# Substitutions in a minibinder against a Pseudonocardia anti-sigma factor antagonist

The target was an anti-sigma factor antagonist from Pseudonocardia.

Target sequence: MGETVQPGPGVAGASASEFLDTTISRPEPATVLLSVRGEIDTLTAPAFTAATDELLAAPGETLVVDLSEVRFLASSGLAVLISAAHRAEERGLRLRLVVPTRAVRRPIEITGTGQLFDLHGDVAAATGGRD

Starting binder: MDEEELREELDFLLAFLEDIEEYVYKIAKKYGDKGVEILSKILAYIDEAFPKIAEIFENPKDPDEASKKIEEIEKIIRKIIRLILKII

Folding the sequences together gives this model.
Amino acid sequence: MGETVQPGPGVAGASASEFLDTTISRPEPATVLLSVRGEIDTLTAPAFTAATDELLAAPGETLVVDLSEVRFLASSGLAVLISAAHRAEERGLRLRLVVPTRAVRRPIEITGTGQLFDLHGDVAAATGGRD
Amino acid sequence: MDEEELREELDFLLAFLEDIEEYVYKIAKKYGDKGVEILSKILAYIDEAFPKIAEIFENPKDPDEASKKIEEIEKIIRKIIRLILKII
Repeated sequence: MGETVQPGPGVAGASASEFLDTTISRPEPATVLLSVRGEIDTLTAPAFTAATDELLAAPGETLVVDLSEVRFLASSGLAVLISAAHRAEERGLRLRLVVPTRAVRRPIEITGTGQLFDLHGDVAAATGGRD
Repeated sequence: MDEEELREELDFLLAFLEDIEEYVYKIAKKYGDKGVEILSKILAYIDEAFPKIAEIFENPKDPDEASKKIEEIEKIIRKIIRLILKII
């Protein structure tokens, strides 16, 4: 090659962590919470898949994905959530989503996929043991 | 809907469709042989949806007309999503 090319800043060589943060925690012994911040789209979907894989592999009776700090949820991210919902159903669980903002409720509404999830307006409601 | 809500909705629809298009090309690279017919339908729906968005941007005169066109775009998106889910 005639030129030295470093990985591009923030675009071509960017890791998904620059655009998506995920954290798994246990607010209660039987509850596993995946907290997500940033944008879930085609670029970040692999990282989001890895996070939902970790959530679903964790032992627990309540599985929650908190999308309250997600600024954009694209169809690629919905595909990951739908797959996660089906895998939760295989364990006899209904995947709970925290969807307080239009940014995350709108994609679910527009695609007609809301019945796949147990939708909540905040983390407290999603982790409070409601049916 | 007011003008700010319309602008936000259009911005969302553009971003959502742009991601769908990017995602479909990624899927096509992985599943092209098995899903050529389904992929072709998805791309045709994308081609149908983008001009409708552009039309709203160019003629935002009638809120009822804009809302109806947004509903048409939403129906197209649902068809696209259904097709995507068939191949993944």

All structures and binding effects here were predicted rather than measured, and may be mistaken.

## 1. E3I + F16K + R78K

The binder's Glu3 had no steady contact, Phe16 lay against the target's Ala74, Ser75, Pro107, Ile110 and Thr111, and Arg78 touched the last two, hydrogen-bonding to Ile110's backbone. Predicted binding was greatly reduced, and no reliable pose emerged. Lysine may have been a poor replacement for a ring on this largely nonpolar patch, though the substitutions could not be separated.

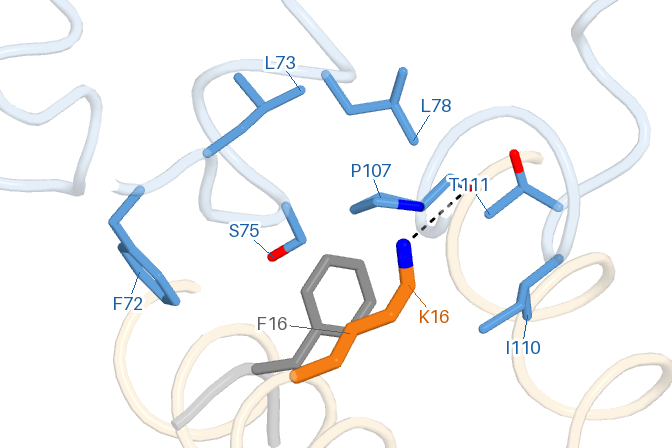
F16K near the target's Pro107, Ile110 and Thr111, with the old side chain gray, the new one orange and target residues blue. The close-ups each come from a single predicted structure, whose polar contacts are dashed; a bond that most other predictions lack is treated as absent in the text.

## 2. Y23F

The binder's Tyr23 rested on the target's Ser76. Predicted binding was essentially unchanged, and the starting design remained the baseline. Phenylalanine touched the target's Ser75, Ser76 and Ala79, suggesting that the hydroxyl was dispensable.

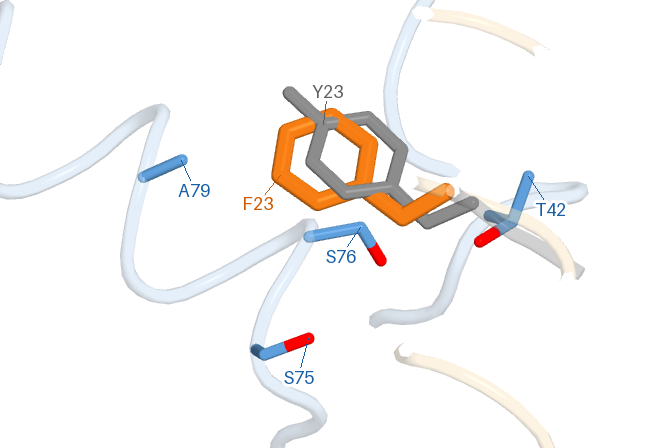
Y23F with the target's Thr42, Ser75, Ser76 and Ala79.

## 3. F12Y + R78K + I81W

The binder's Phe12 contacted the target's Phe72, Arg106, Pro107 and Ile110. Arg78 lay on Ile110 and Thr111, and Ile81 reached only Thr111. This variant was predicted to bind far better and became the baseline.

Trp81 spread across the target's Ser75, Leu78, Ile82 and Thr111, while the binder's Asp19 gained hydrogen bonds to Ser75. Tyr12 kept only Arg106, Lys78 lacked arginine's backbone hydrogen bond, and the binder's Ala15 and Phe16 shed contacts. The broad indole ring plausibly covered surface that isoleucine could not reach, but no variant isolated its contribution.

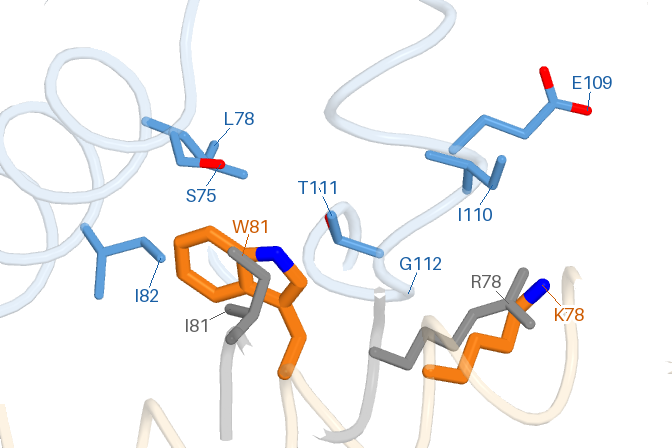
R78K and I81W with the target's Ser75, Leu78, Ile82, Ile110 and Thr111.

## 4. E18I

The binder's Glu18 made no lasting contact with the target. The variant was inferior by the score. Isoleucine made none either, although the binder's Trp81 lost the target's Ile82 and Phe16 regained Ala74. Any effect was presumably indirect, perhaps because isoleucine suits an exposed helical position less well than glutamate.

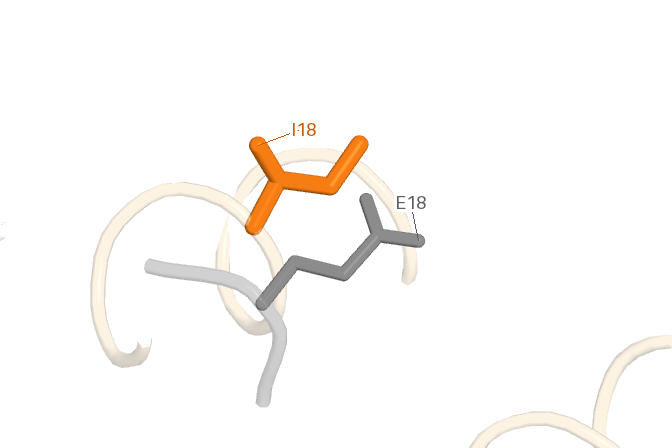
E18I, with no target residue close enough to draw.

## 5. E22I

The binder's Glu22 only grazed the target's Thr42. Predicted binding was sharply reduced. Isoleucine settled against Thr42, and the binder's Tyr12 and Phe16 gained contacts, but Asp19 lost a hydrogen bond to the target's Ser75 and Tyr23 slipped off that serine. The extra packing may have come at the expense of a more valuable polar anchor.

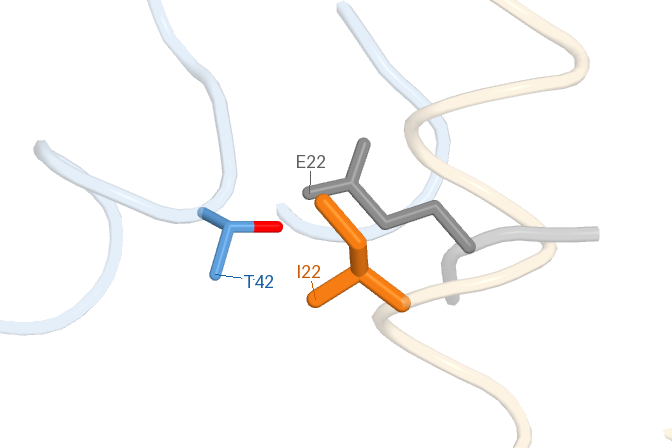
E22I beside the target's Thr42.

## 6. D19S + Y23N + I77V

The binder's Asp19 touched the target's Ala74 and hydrogen-bonded to Ser75. Tyr23 now covered Ser75, Ser76 and Ala79, and Ile77 met Ile110. The variant was predicted to bind much worse, with no dependable pose. All three side chains became smaller, probably weakening hydrogen bonding and packing together.

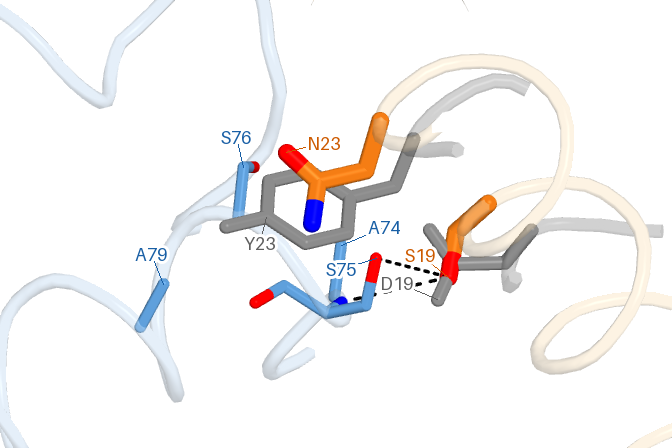
D19S and Y23N with the target's Ala74, Ser75, Ser76 and Ala79.

## 7. Y23T + I77L + K78T

The binder's Tyr23 lay over the target's Ser75, Ser76 and Ala79, while Ile77 and Lys78 touched Ile110, with Lys78 also reaching Thr111. By the score this variant was far inferior, and its placement on the target was uncertain. Losing the ring was again a possible cause, though the other substitutions could have contributed.

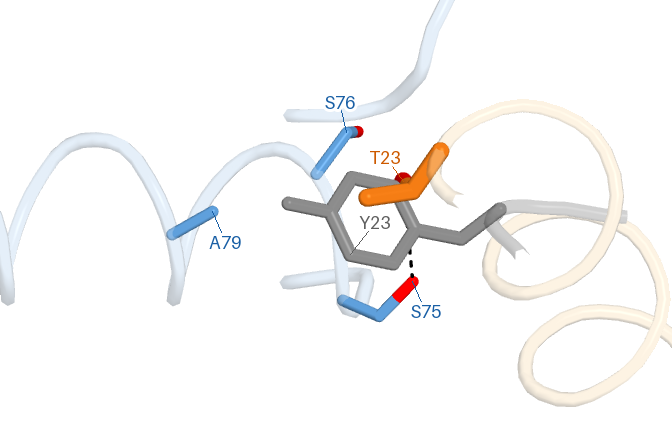
Y23T with the target's Ser75, Ser76 and Ala79.

## 8. Y23L

Here the binder's Tyr23, on the target's Ser75, Ser76 and Ala79, was replaced alone. Predicted binding was greatly reduced. Leucine merely brushed Ser75 and Ala79, and contacts gained elsewhere did not compensate. Since phenylalanine had been tolerated in the starting design, these small target residues seemed to need the reach and flat face of an aromatic ring.

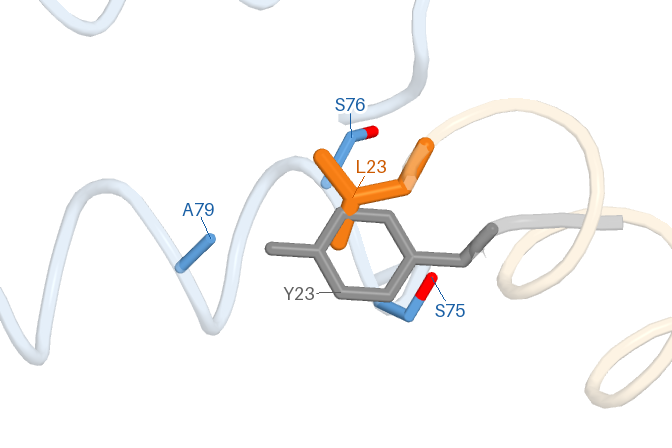
Y23L with the target's Ser75, Ser76 and Ala79.

## 9. L85M

The binder's Leu85 sat against the target's Ile82. With methionine, the design was predicted to bind far worse. That contact survived and the binder's Trp81 gained the target's Ala79, but Asp19 lost packing against Ser75 and Glu74 against Ile110. The longer, flexible chain may have shifted the binder, although these small changes hardly explained so large a drop.

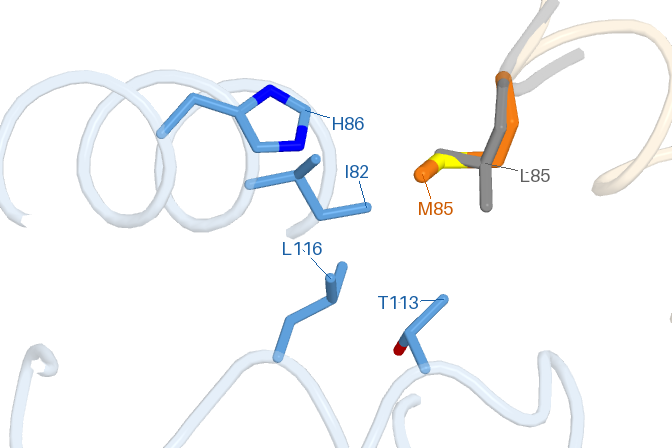
L85M with the target's Ile82, His86, Thr113 and Leu116.

## 10. F16I + E22L + L85P

The binder's Phe16 covered the target's Pro107, Ile110 and Thr111, Glu22 skimmed Thr42, and Leu85 met Ile82. The variant scored as markedly inferior. Ile16 retained only Pro107, neither Leu22 nor Pro85 held a contact, and the binder's Tyr23 and Ile88 both left the target's Ala79. Proline probably disturbed the end of the third helix, compounding the lost packing at position 16.

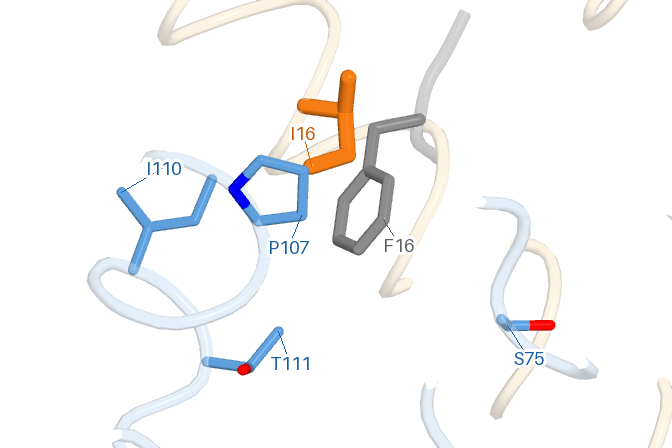
F16I with the target's Ser75, Pro107, Ile110 and Thr111.

## 11. L85V

The binder's Leu85, packed against the target's Ile82, was shortened to valine. Predicted binding was improved, and this variant became the baseline. Valine kept Ile82, and the binder's Ile88 now reached it too, although Lys78 lost the target's Ile110. A compact side chain may have let the helix end settle closer, consistent with methionine's poor showing.

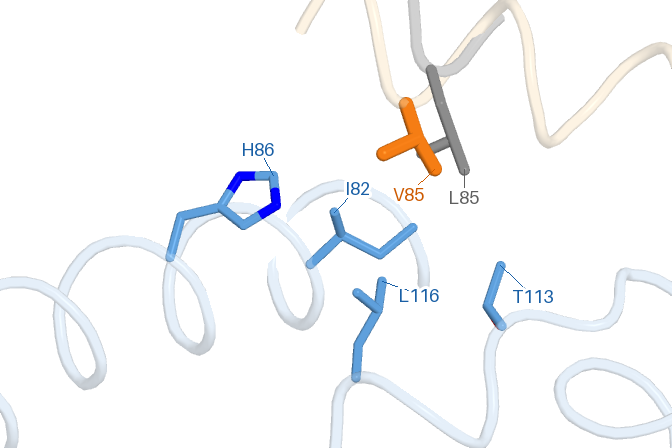
L85V with the target's Ile82, His86, Thr113 and Leu116.

## 12. A15F

The binder's Ala15 had no steady partner in this baseline. Predicted binding stayed about the same, so the substitution was not kept. Phenylalanine reached the target's Phe72, but this peripheral aromatic contact apparently added little.

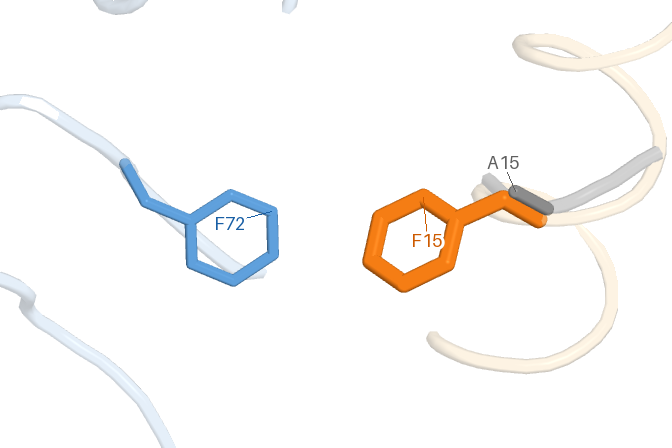
A15F beside the target's Phe72.

## 13. F16R + P63L + E74I

The binder's Phe16 lay on the target's Pro107, Ile110 and Thr111, and Pro63 was outside the interface. Glu74 formed a salt bridge with Arg106 and touched Ile110. The variant scored about level with the baseline and was set aside.

Arg16 kept Pro107 and Ile110 and hydrogen-bonded to the backbone of the target's Leu73. Leu63 made no contact, and Ile74 retained only Ile110. Arginine's long chain and new hydrogen bond may have offset the missing ring, so a positive charge was not necessarily excluded here.

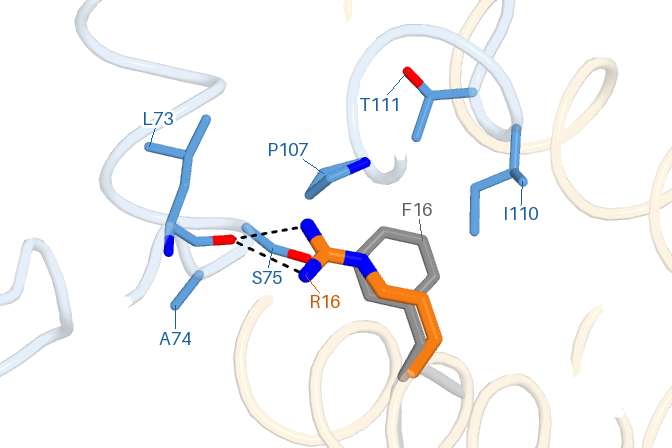
F16R with the target's Leu73, Pro107, Ile110 and Thr111.

## 14. L43Y

The binder's Leu43, in the second helix, had no steady target contact. Predicted binding was effectively unchanged, and the baseline stood. Tyrosine also made no contact, as expected away from the binding face.

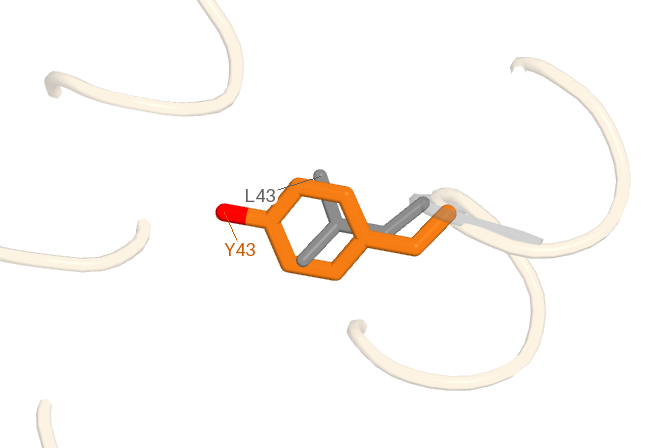
L43Y, with no target residue near enough to show.

## 15. E74I

The binder's Glu74, which paired with the target's Arg106 and touched Ile110, was now replaced alone. The variant was predicted to bind about as well and was not adopted. Isoleucine gave up the salt bridge and just grazed Ile110, which the binder's Lys78 regained. The bridge seemed expendable, perhaps because the binder's Glu9 also paired with Arg106.

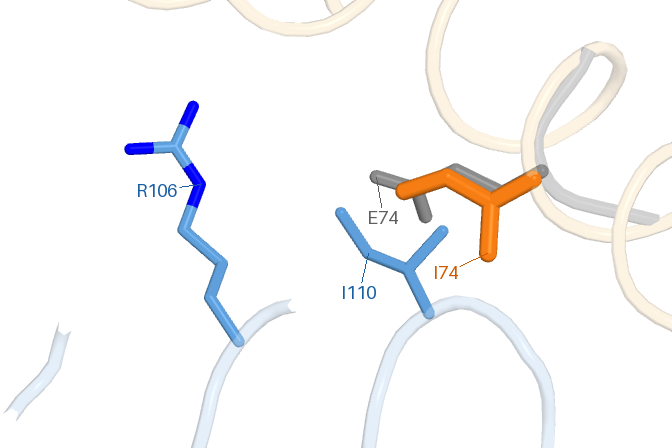
E74I with the target's Arg106 and Ile110.

## 16. L13Q + E74S + I77K

The binder's Leu13, Glu74 and Ile77 all touched the target's Ile110, with Glu74 also bridging to Arg106 and Ile77 reaching Thr111. Predicted binding was severely reduced, and no trustworthy pose remained. As the salt bridge had seemed dispensable, surrounding Ile110 with polar side chains was the likelier cause, though no single substitution could be blamed.

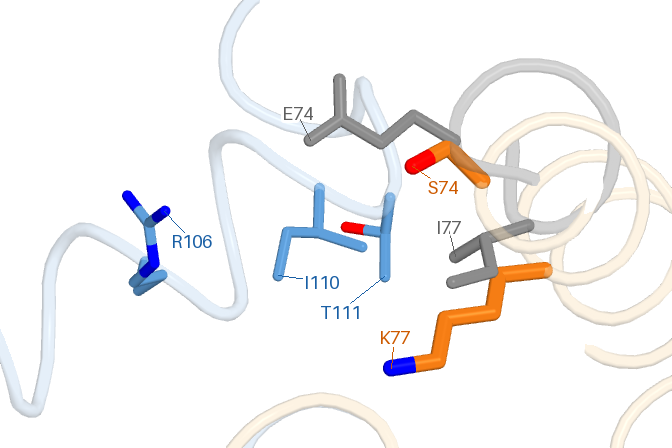
I77K and E74S with the target's Arg106, Ile110 and Thr111.

## The best design and what the target wants

Variant 11, carrying F12Y + R78K + I81W + L85V, was the best overall. It was predicted to bind far better than the starting design, with a confidently modelled interface.

Final binder: MDEEELREELDYLLAFLEDIEEYVYKIAKKYGDKGVEILSKILAYIDEAFPKIAEIFENPKDPDEASKKIEEIEKIIKKIWRLIVKII

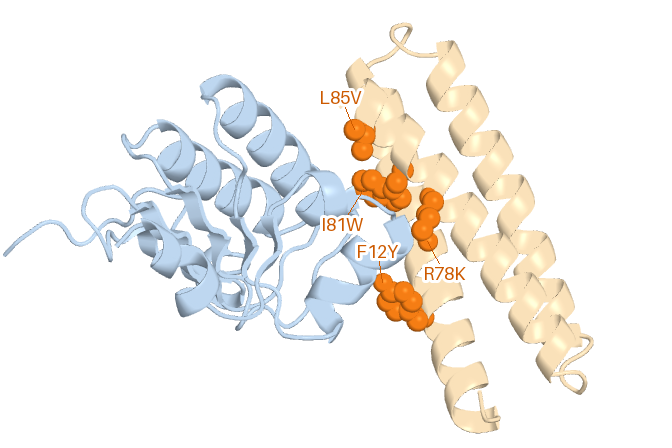
The final complex, with the target pale blue, the binder pale orange and side chains that differ from the start as orange spheres.

The predictions favored nonpolar cover for the target's Pro107, Ile110 and Thr111, supplied by the binder's Leu13, Phe16 and Ile77, with Tyr12 alongside. They also favored an aromatic ring at binder position 23 over Ser75, Ser76 and Ala79, and compact Val85 beside Ile88 on the target's Ile82. Trp81 linked these patches, though it was only tested with other substitutions. Among the binder's polar residues, Asp19 hydrogen-bonded to Ser75 and Glu9 paired with Arg102 and Arg106, but neither was tested alone.

The predictions disfavored nonaromatic residues at binder position 23, methionine and probably proline at 85, isoleucine in place of Glu18 or Glu22, and several polar substitutions together around the target's Ile110. An added contact with the target's Phe72 brought no predicted gain.